The surface this nanobody covers is mostly helical, with a run of leucines and an isoleucine beside a more polar helix and a few loop residues. It belongs to a VapC family toxin from Gemmataceae, part of a type II toxin-antitoxin system.

Target sequence: MLYLLDTDTFSLYLRGHLKVLGQVINHPASDLAVPIISVEELWSGWWTATRQAKSTGQAAYAYDQLTGTINELKNWLVVSFPDPAILRYHGLQRQKLNIGGNDLKIAAIALELSAVVVTRNTRDFGRVAGLALEDWSQ

Starting nanobody: QVQLQESGGGLVQAGGSLRLSCAGSGRISDLYILAWFRQAPGKEREFVSSIRRIRDQIVYRDSVKGRFTIARDNAANAVYLQMNSLKPEDTAVYYCAASEGGAGEKYWGQGTQVTVSS

Computed backbone of the complex, before any changes:
């Protein structure tokens, strides 16, 4: 069973959240993945911080966070957003589910892979038919 | 492949101390996460503490914070859990765990029994 961690859950893992960390350690490596969408969101956030830094200390901190994220991802399966998932994402958009665009892309990837989305936002993701969900922060 | 072996468990009175050790057959300094879990009778295995290689991030479950200390000794190829001010609710089998990365290969020890009597 493949577990696809959304951006928020992966961020909790990086920060050492007790329950998320315990779950990641308790699952075999082959069951764990991060979607490219979450990598994109994390990278974009720290990239912006490097460009807005007003001191050498702020710049060093932002680059350290970016470096740490990249070094962590070396041991994660990062799942791409291929043609079939993009088509599914467009179909989900036409349903007008009032779900953020990036979350909808994650949902589309998970549906194509028959993966479980690991998220705290079970309300929004729950609007997507056929999507398996878990919340590892509980 | 890494094999982990715990030691240092035993019977201790409430308020006492124990030091658990986890020795690896392979170089544990190369492992990204080193952690302790515990399982009390009739309960699910629960996270106790971890130390992450990058920036030495240390995490404790709230119920042990201030009483337990995790430490890595790369020269001895070991990780330790110093347990002070022990309580009966700390009674469990304690497991050492390690990961080659967050989602990397996982290794588990056989467990060591800790019993805290009132």
């Amino acid at each position: 069973m493949l577990y696809l961690l959304d951006t928020d859950t992966f961020s909790l893992y990086l920060r050492g959240h007790l329950k998320v960390l315990g779950q990641v350690i308790n699952h075999p490596a082959s069951d764990l993945a991060v979607p490219i969408i979450s990598v994109e969101e994390l990278w974009s956030g720290w990239w912006t911080a490097t460009r807005q830094a007003k001191s050498t200390g702020q710049a060093a901190y932002a680059y350290d966070q970016l470096t740490g994220t990249i070094n962590e991802l070396k041991n994660w399966l990062v799942v791409s957003f291929p043609d079939p998932a993009i088509l599914r994402y467009h179909g989900l958009q036409r349903q007008k589910l009032n779900i953020g665009g990036n979350d909808l892309k994650i949902a589309a990837i998970a549906l194509e892979l028959s993966a479980v989305v690991v998220t705290r936002n079970t309300r929004d993701f729950g609007r997507v038919a056929g999507l398996a969900l878990e919340d590892w922060s509980q | 492949q890494v094999q982990l072996q715990e030691s240092g468990g035993g019977l201790v009175q409430a308020g006492g101390s124990l030091r658990l050790s986890c020795a690896g057959s392979g170089r544990i300094s190369d492992l990204y996460i080193l952690a302790w879990f515990r399982q009390a009778p009739g309960k699910e295995r629960e996270f106790v503490s971890s130390i992450r290689r990058i920036r030495d991030q240390i995490v404790y479950r709230d119920s042990v914070k201030g009483r337990f200390t995790i430490a890595r000794d790369n020269a001895a190829n070991a990780v330790y859990l110093q347990m002070n001010s022990l309580k009966p609710e700390d009674t469990a089998v304690y497991y050492c765990a390690a990961s080659e990365g967050g989602a990397g290969e996982k290794y588990w020890g056989q467990g060591t029994q800790v019993t805290v009597s009132s």

Numbering is sequential along each chain, with no antibody scheme. Every structure and every change in binding here is computed, and none is measured. Each mutant is built on the working design, the best so far, and compared with it.

The first mutant combines V59P in CDR2 with A103G in CDR3. V59 rests on target G16 and L18, and A103 on target L32 and W76. It ranks better and becomes the working design. P59 sits against target L21, framework F47 picks up target I25, and G103 only skims the surface. Losing a methyl group may let CDR3 settle closer, though proline could contribute too.

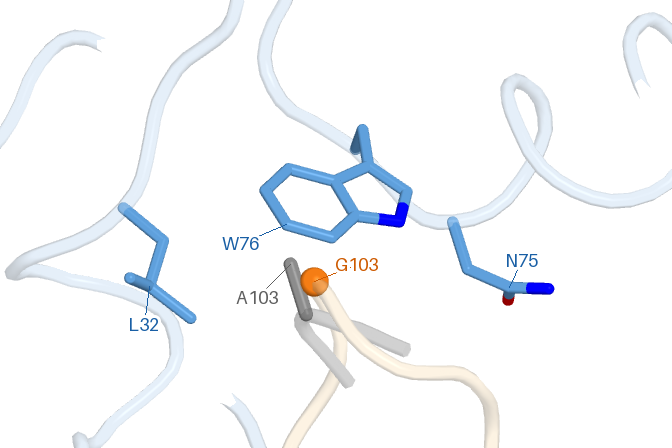
A103G near target L32, N75 and W76, with the old side chain gray, the new one orange and the target blue. In every panel, a dashed line is a polar contact in that particular model; the discussion ignores those that don't recur across predictions.

Next come I33M in CDR1 and R55Q in CDR2. I33 leans on target I25, while R55, which starts the run in a salt bridge with target D64, now just grazes target L14. The predicted effect is negative. M33 reaches target Y13, L21 and I25, and Q55 finds no stable partner. Methionine's wider reach may not repay its flexibility, or the shorter residue at 55 may be responsible.

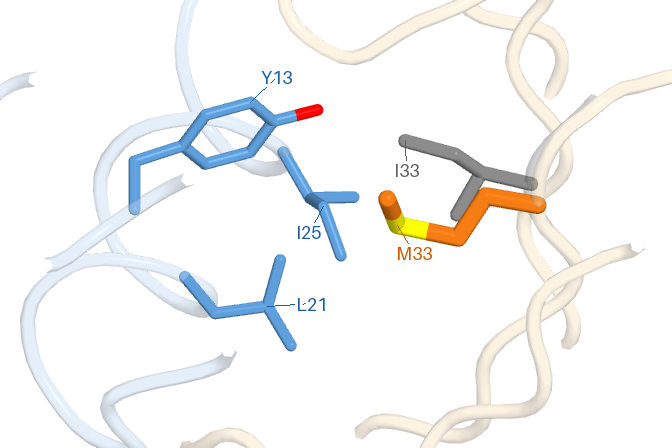
I33M with target Y13, L21 and I25.

R55N with G103A replaces that lightly attached arginine and the glycine skimming target A29, L32, E72, N75 and W76. This mutant ranks far lower. N55 holds nothing, and although A103 meets target L32, N75 and W76, both I33 and F47 leave target I25, and binder R52 loses its hydrogen bond to the target Y13 backbone. The methyl may be wedging the binder out of position.

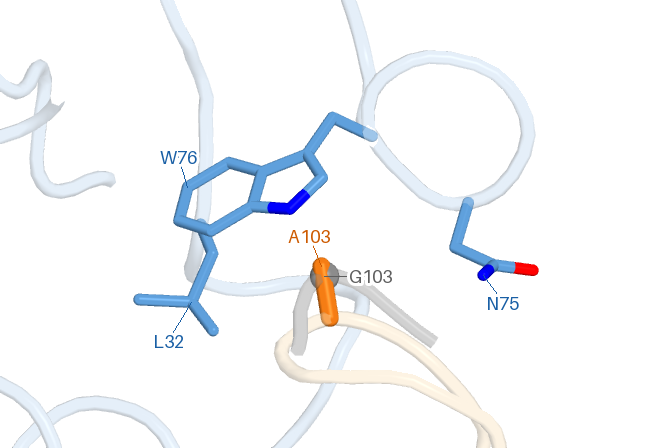
G103A beside target L32, N75 and W76.

R55Y with G103A tries an aromatic ring in place of the same two light contacts. In silico, it underperforms badly. Y55 only brushes target L14, G68 and E72. A103 lies on target L32 and W76 and bonds to the N75 backbone, but the backbone hydrogen bonds from binder G102 to target Y13 and E72, and from binder G104 to target N75, disappear. One new bond seems a poor trade for that network.

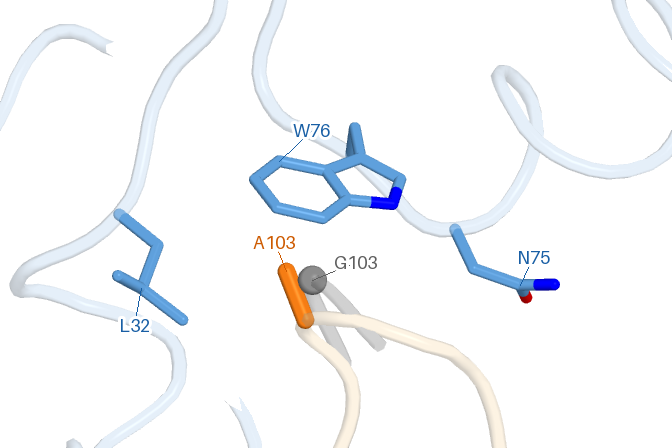
G103A and target L32, N75 and W76.

Y32K in CDR1 goes in with K106S in CDR3. Y32 hydrogen-bonds to target E72, and K106 lies across target I25 while bonding to the H27 backbone. The predicted effect is strongly negative, and the complex is too uncertain to read contacts from. Serine is probably too short for both of lysine's jobs, but Y32K may matter as well.

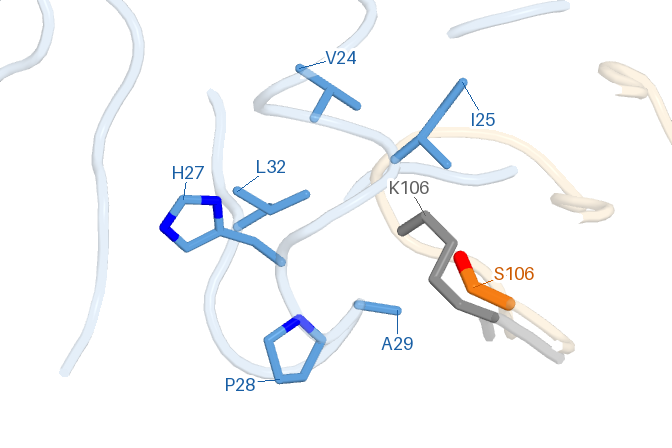
K106S with target V24, I25, H27, P28, A29 and L32.

R55G with G103A removes the side chain grazing target L14 and again adds a methyl facing target L32 and W76. It ranks far worse, with no dependable binding geometry. Alanine at 103 has now fared poorly with three different partners, which casts suspicion on it, though each also gives up R55.

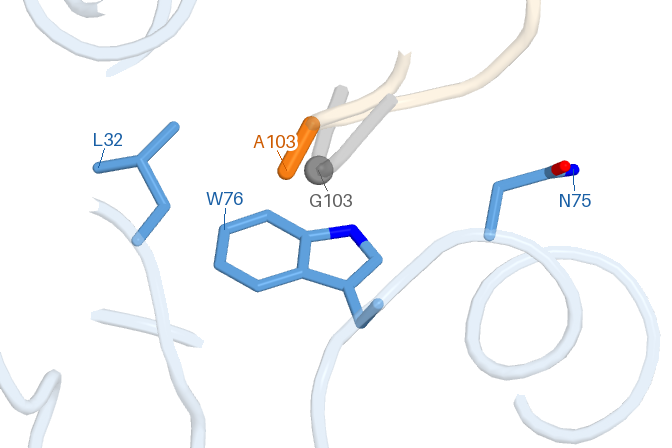
G103A next to target L32, N75 and W76.

G101L and G103S replace two CDR3 glycines, both in light contact with target E72 and N75, among others. The mutant ranks much lower. Neither new side chain does more than brush the target. Binder Y32 and G102 gain contacts with target N75, but the original backbone bonds of G102 and G104 are gone, suggesting that the loop cannot keep its shape.

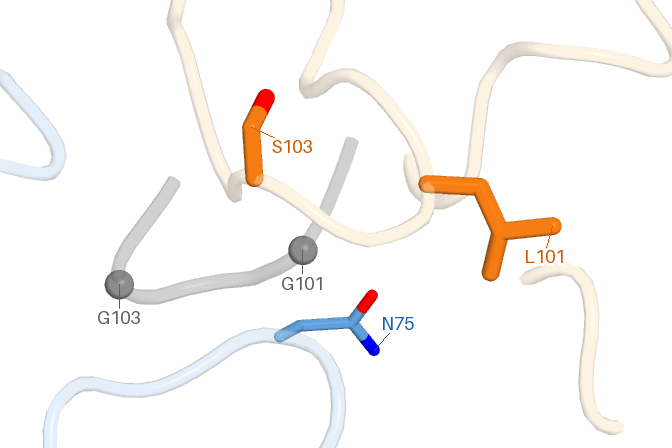
G103S and G101L near target N75, with the old binder laid onto the new pose.

P59L and G104F alter the proline on target L21 and the glycine bonded to the target N75 backbone. The predicted effect is large and negative. L59 covers target G16 and L21, F104 rests on N75, and new hydrogen bonds form elsewhere. However, binder F47 loses target I25 and G102 loses target E72, so the added bulk appears to displace more valuable contacts.

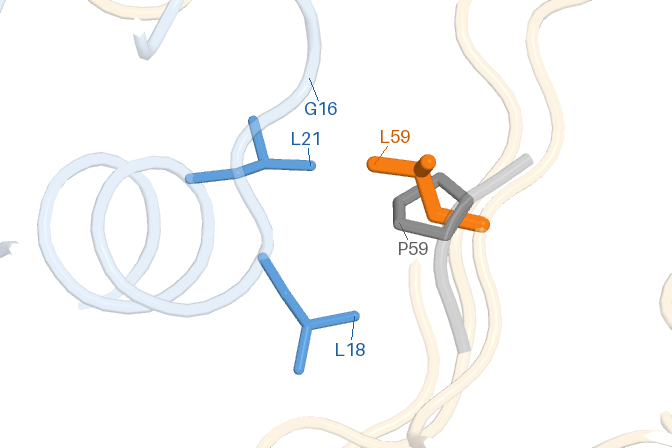
P59L with target G16, L18 and L21.

S99A and E100P sit early in CDR3, where S99 has no lasting target contact and E100 just reaches target N75. This pair outperforms the working design in silico and replaces it. A99 still touches nothing steadily, the P100 backbone hydrogen-bonds to N75, and binder K106 adds a bond to the target V24 backbone. Proline may stiffen the loop in a useful shape, although the two swaps cannot be separated.

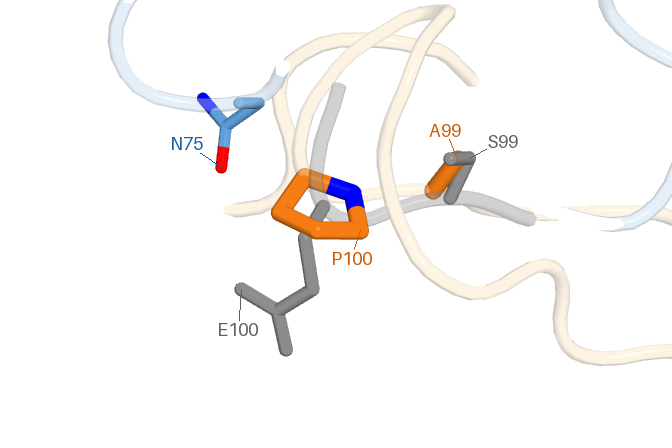
E100P and S99A near target N75.

R55F comes next, with P59V. R55 now brushes target L14, Q65 and G68, and P59 sits on target L18 and L21. The mutant ranks worse. F55 lies on target G68, V59 adds target G16, and binder R52 gains a salt bridge with target E72, yet F47 lets go of target I25. That contact arrived in the mutant that introduced P59, so proline may help position the framework.

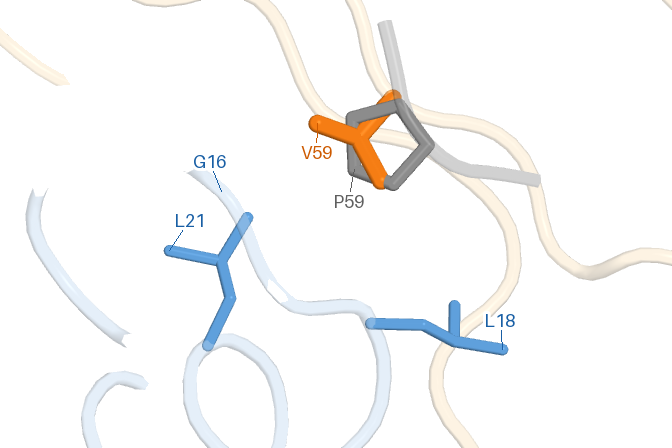
P59V with target G16, L18 and L21.

G102S with K106N changes two CDR3 contacts. The G102 backbone bonds to target Y13 and E72, while K106 spans target I25 and bonds to the V24 and H27 backbone. It underperforms by a wide margin in silico, and no reliable pose emerges. Asparagine lacks lysine's reach and charge, and serine restricts the backbone, so either could be the cause.

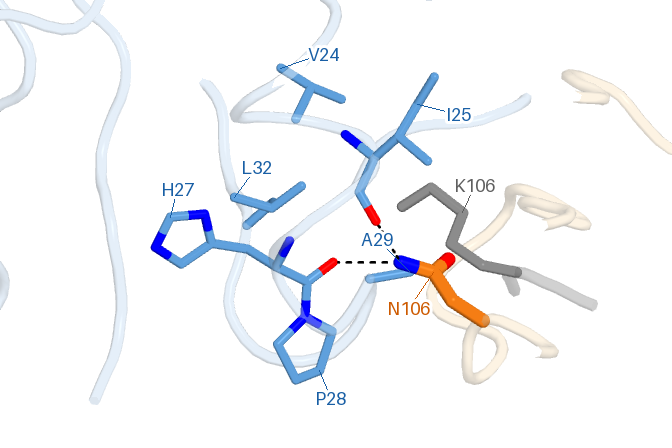
K106N with target V24, I25, H27, P28, A29 and L32.

Y32S with R55F gives up the tyrosine's hydrogen bond to target E72 and the arginine's loose contact with target L14, Q65 and G68. The predicted effect is positive, and both swaps are carried forward. S32 has no steady partner, but F55 nestles against target L14, G68 and E72, and binder I54 joins it on G68. A helix glycine leaves a flat spot that suits a ring. Since F55 ranks lower alongside Y32 and V59, context seems to matter, perhaps because the smaller serine makes room.

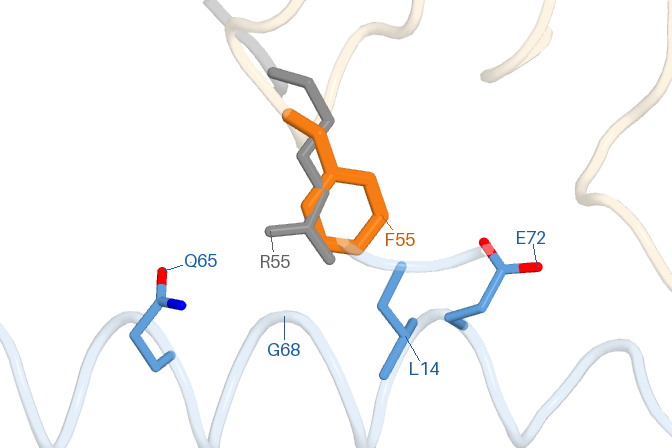
R55F with target L14, Q65, G68 and E72.

S50T in CDR2 is paired with G103D. S50 lightly touches target L21 and I25, and G103 still skims the patch around target L32 and W76. The mutant ranks far worse and cannot be docked with confidence. Aspartate would put a charge near hydrophobic residues and target E72, a plausible problem, though threonine could also crowd its site.

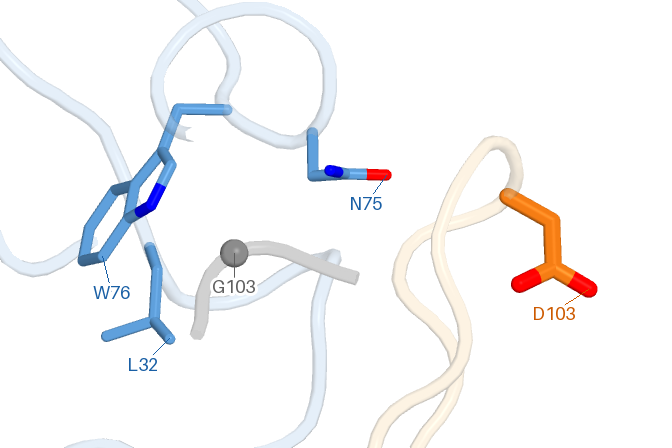
G103D near target L32, N75 and W76, with the variant laid onto the earlier design's pose.

F55M and G104T replace the ring on target L14, G68 and E72 and the glycine bonded to target N75. This one ranks lower. M55 makes no lasting contact, and T104 rests on N75 without the backbone bond. Binder I54 also leaves target G68, and P59 leaves target L21. Hydrophobicity alone may be insufficient at 55, but the lost glycine could equally explain the result.

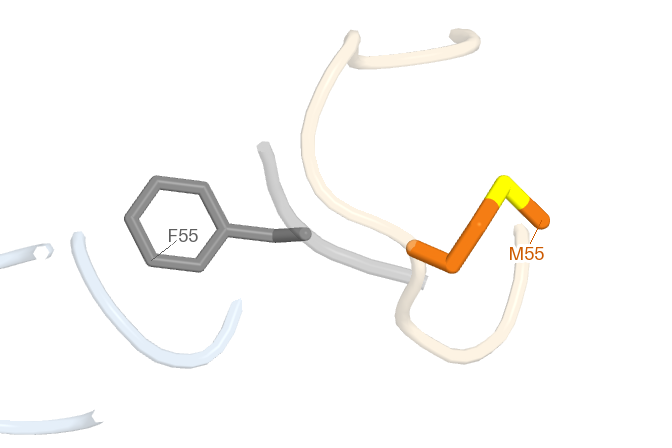
F55M, with the old binder laid onto the new pose and no target residue close enough to draw.

F55S with G102S changes the same ring and the glycine bonded to target Y13 and E72. The predicted effect is sharply negative. S102 keeps hydrogen bonds to both and also leans on Y13, whereas S55 holds nothing and binder R52 comes off target L21. The contacts point more toward the missing ring, without clearing S102.

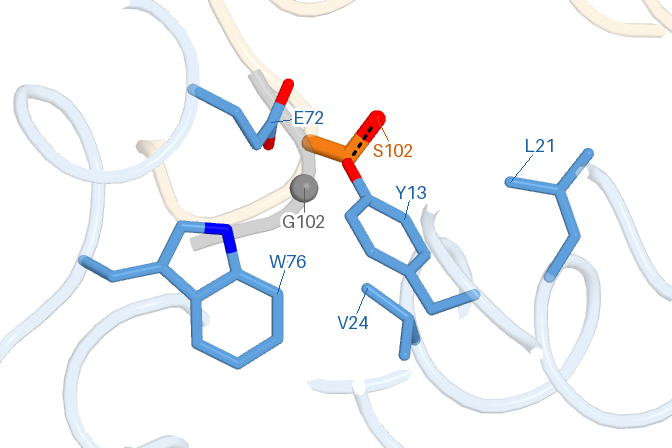
G102S with target Y13, L21, V24, E72 and W76.

S50K and P100L replace the serine near target L21 and I25 and the proline that now only grazes target N75. The mutant ranks much worse. K50 presses on L21 and L100 adds little, while binder I33 and F47 lose target I25 and F37 loses target N26. A long, charged side chain probably pries this hydrophobic patch apart, and losing proline may loosen CDR3.

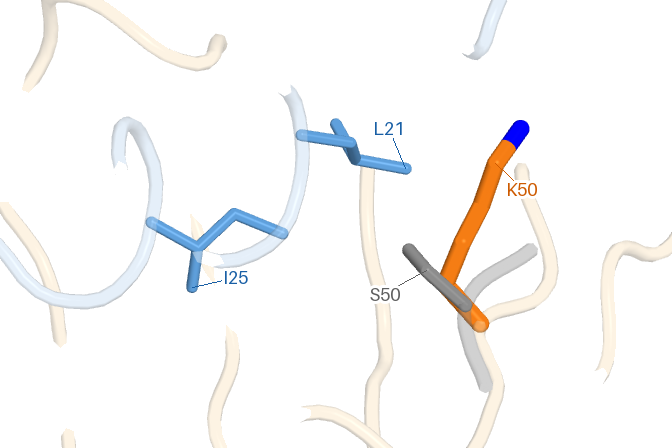
S50K with target L21 and I25.

The best design overall carries Y32S, R55F, V59P, S99A, E100P and A103G. It ranks far better than the start, with a confidently predicted interface.

Final nanobody: QVQLQESGGGLVQAGGSLRLSCAGSGRISDLSILAWFRQAPGKEREFVSSIRRIFDQIPYRDSVKGRFTIARDNAANAVYLQMNSLKPEDTAVYYCAAAPGGGGEKYWGQGTQVTVSS

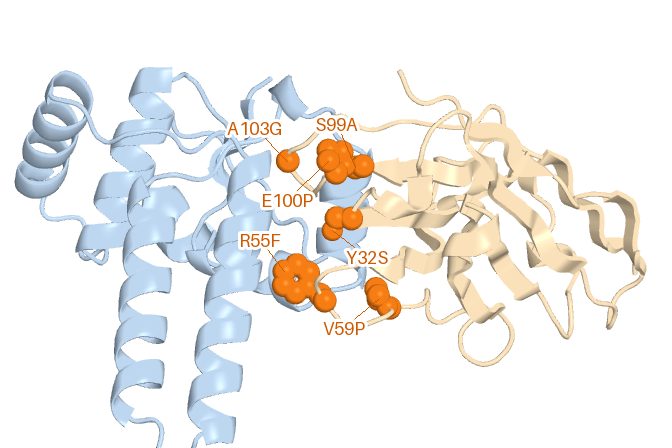
The final complex, with the target pale blue, the binder pale orange and side chains that differ from the start as orange spheres.

For this target, the predictions favor hydrophobic cover over L18, L21, G22 and I25, supplied by binder I33, F37, F47, P59 and W108, with a small residue nearby at 50. They favor phenylalanine at binder 55, alongside I54 and S32, over target G68. Long basic side chains suit the exposed backbone, with binder R52 reaching target Y13 and L14 and K106 reaching target V24 and H27, while binder R45 bonds to target N26. In CDR3, they favor A99 and P100 followed by glycines from 101 to 104, letting the backbone itself bond to target Y13, E72 and N75.

They disfavor side chains on those glycines, a shorter residue at 106, a bulky charge at 50, and new contacts that cost the hold on target I25. Since every mutant carries two swaps, each single-position preference remains an inference.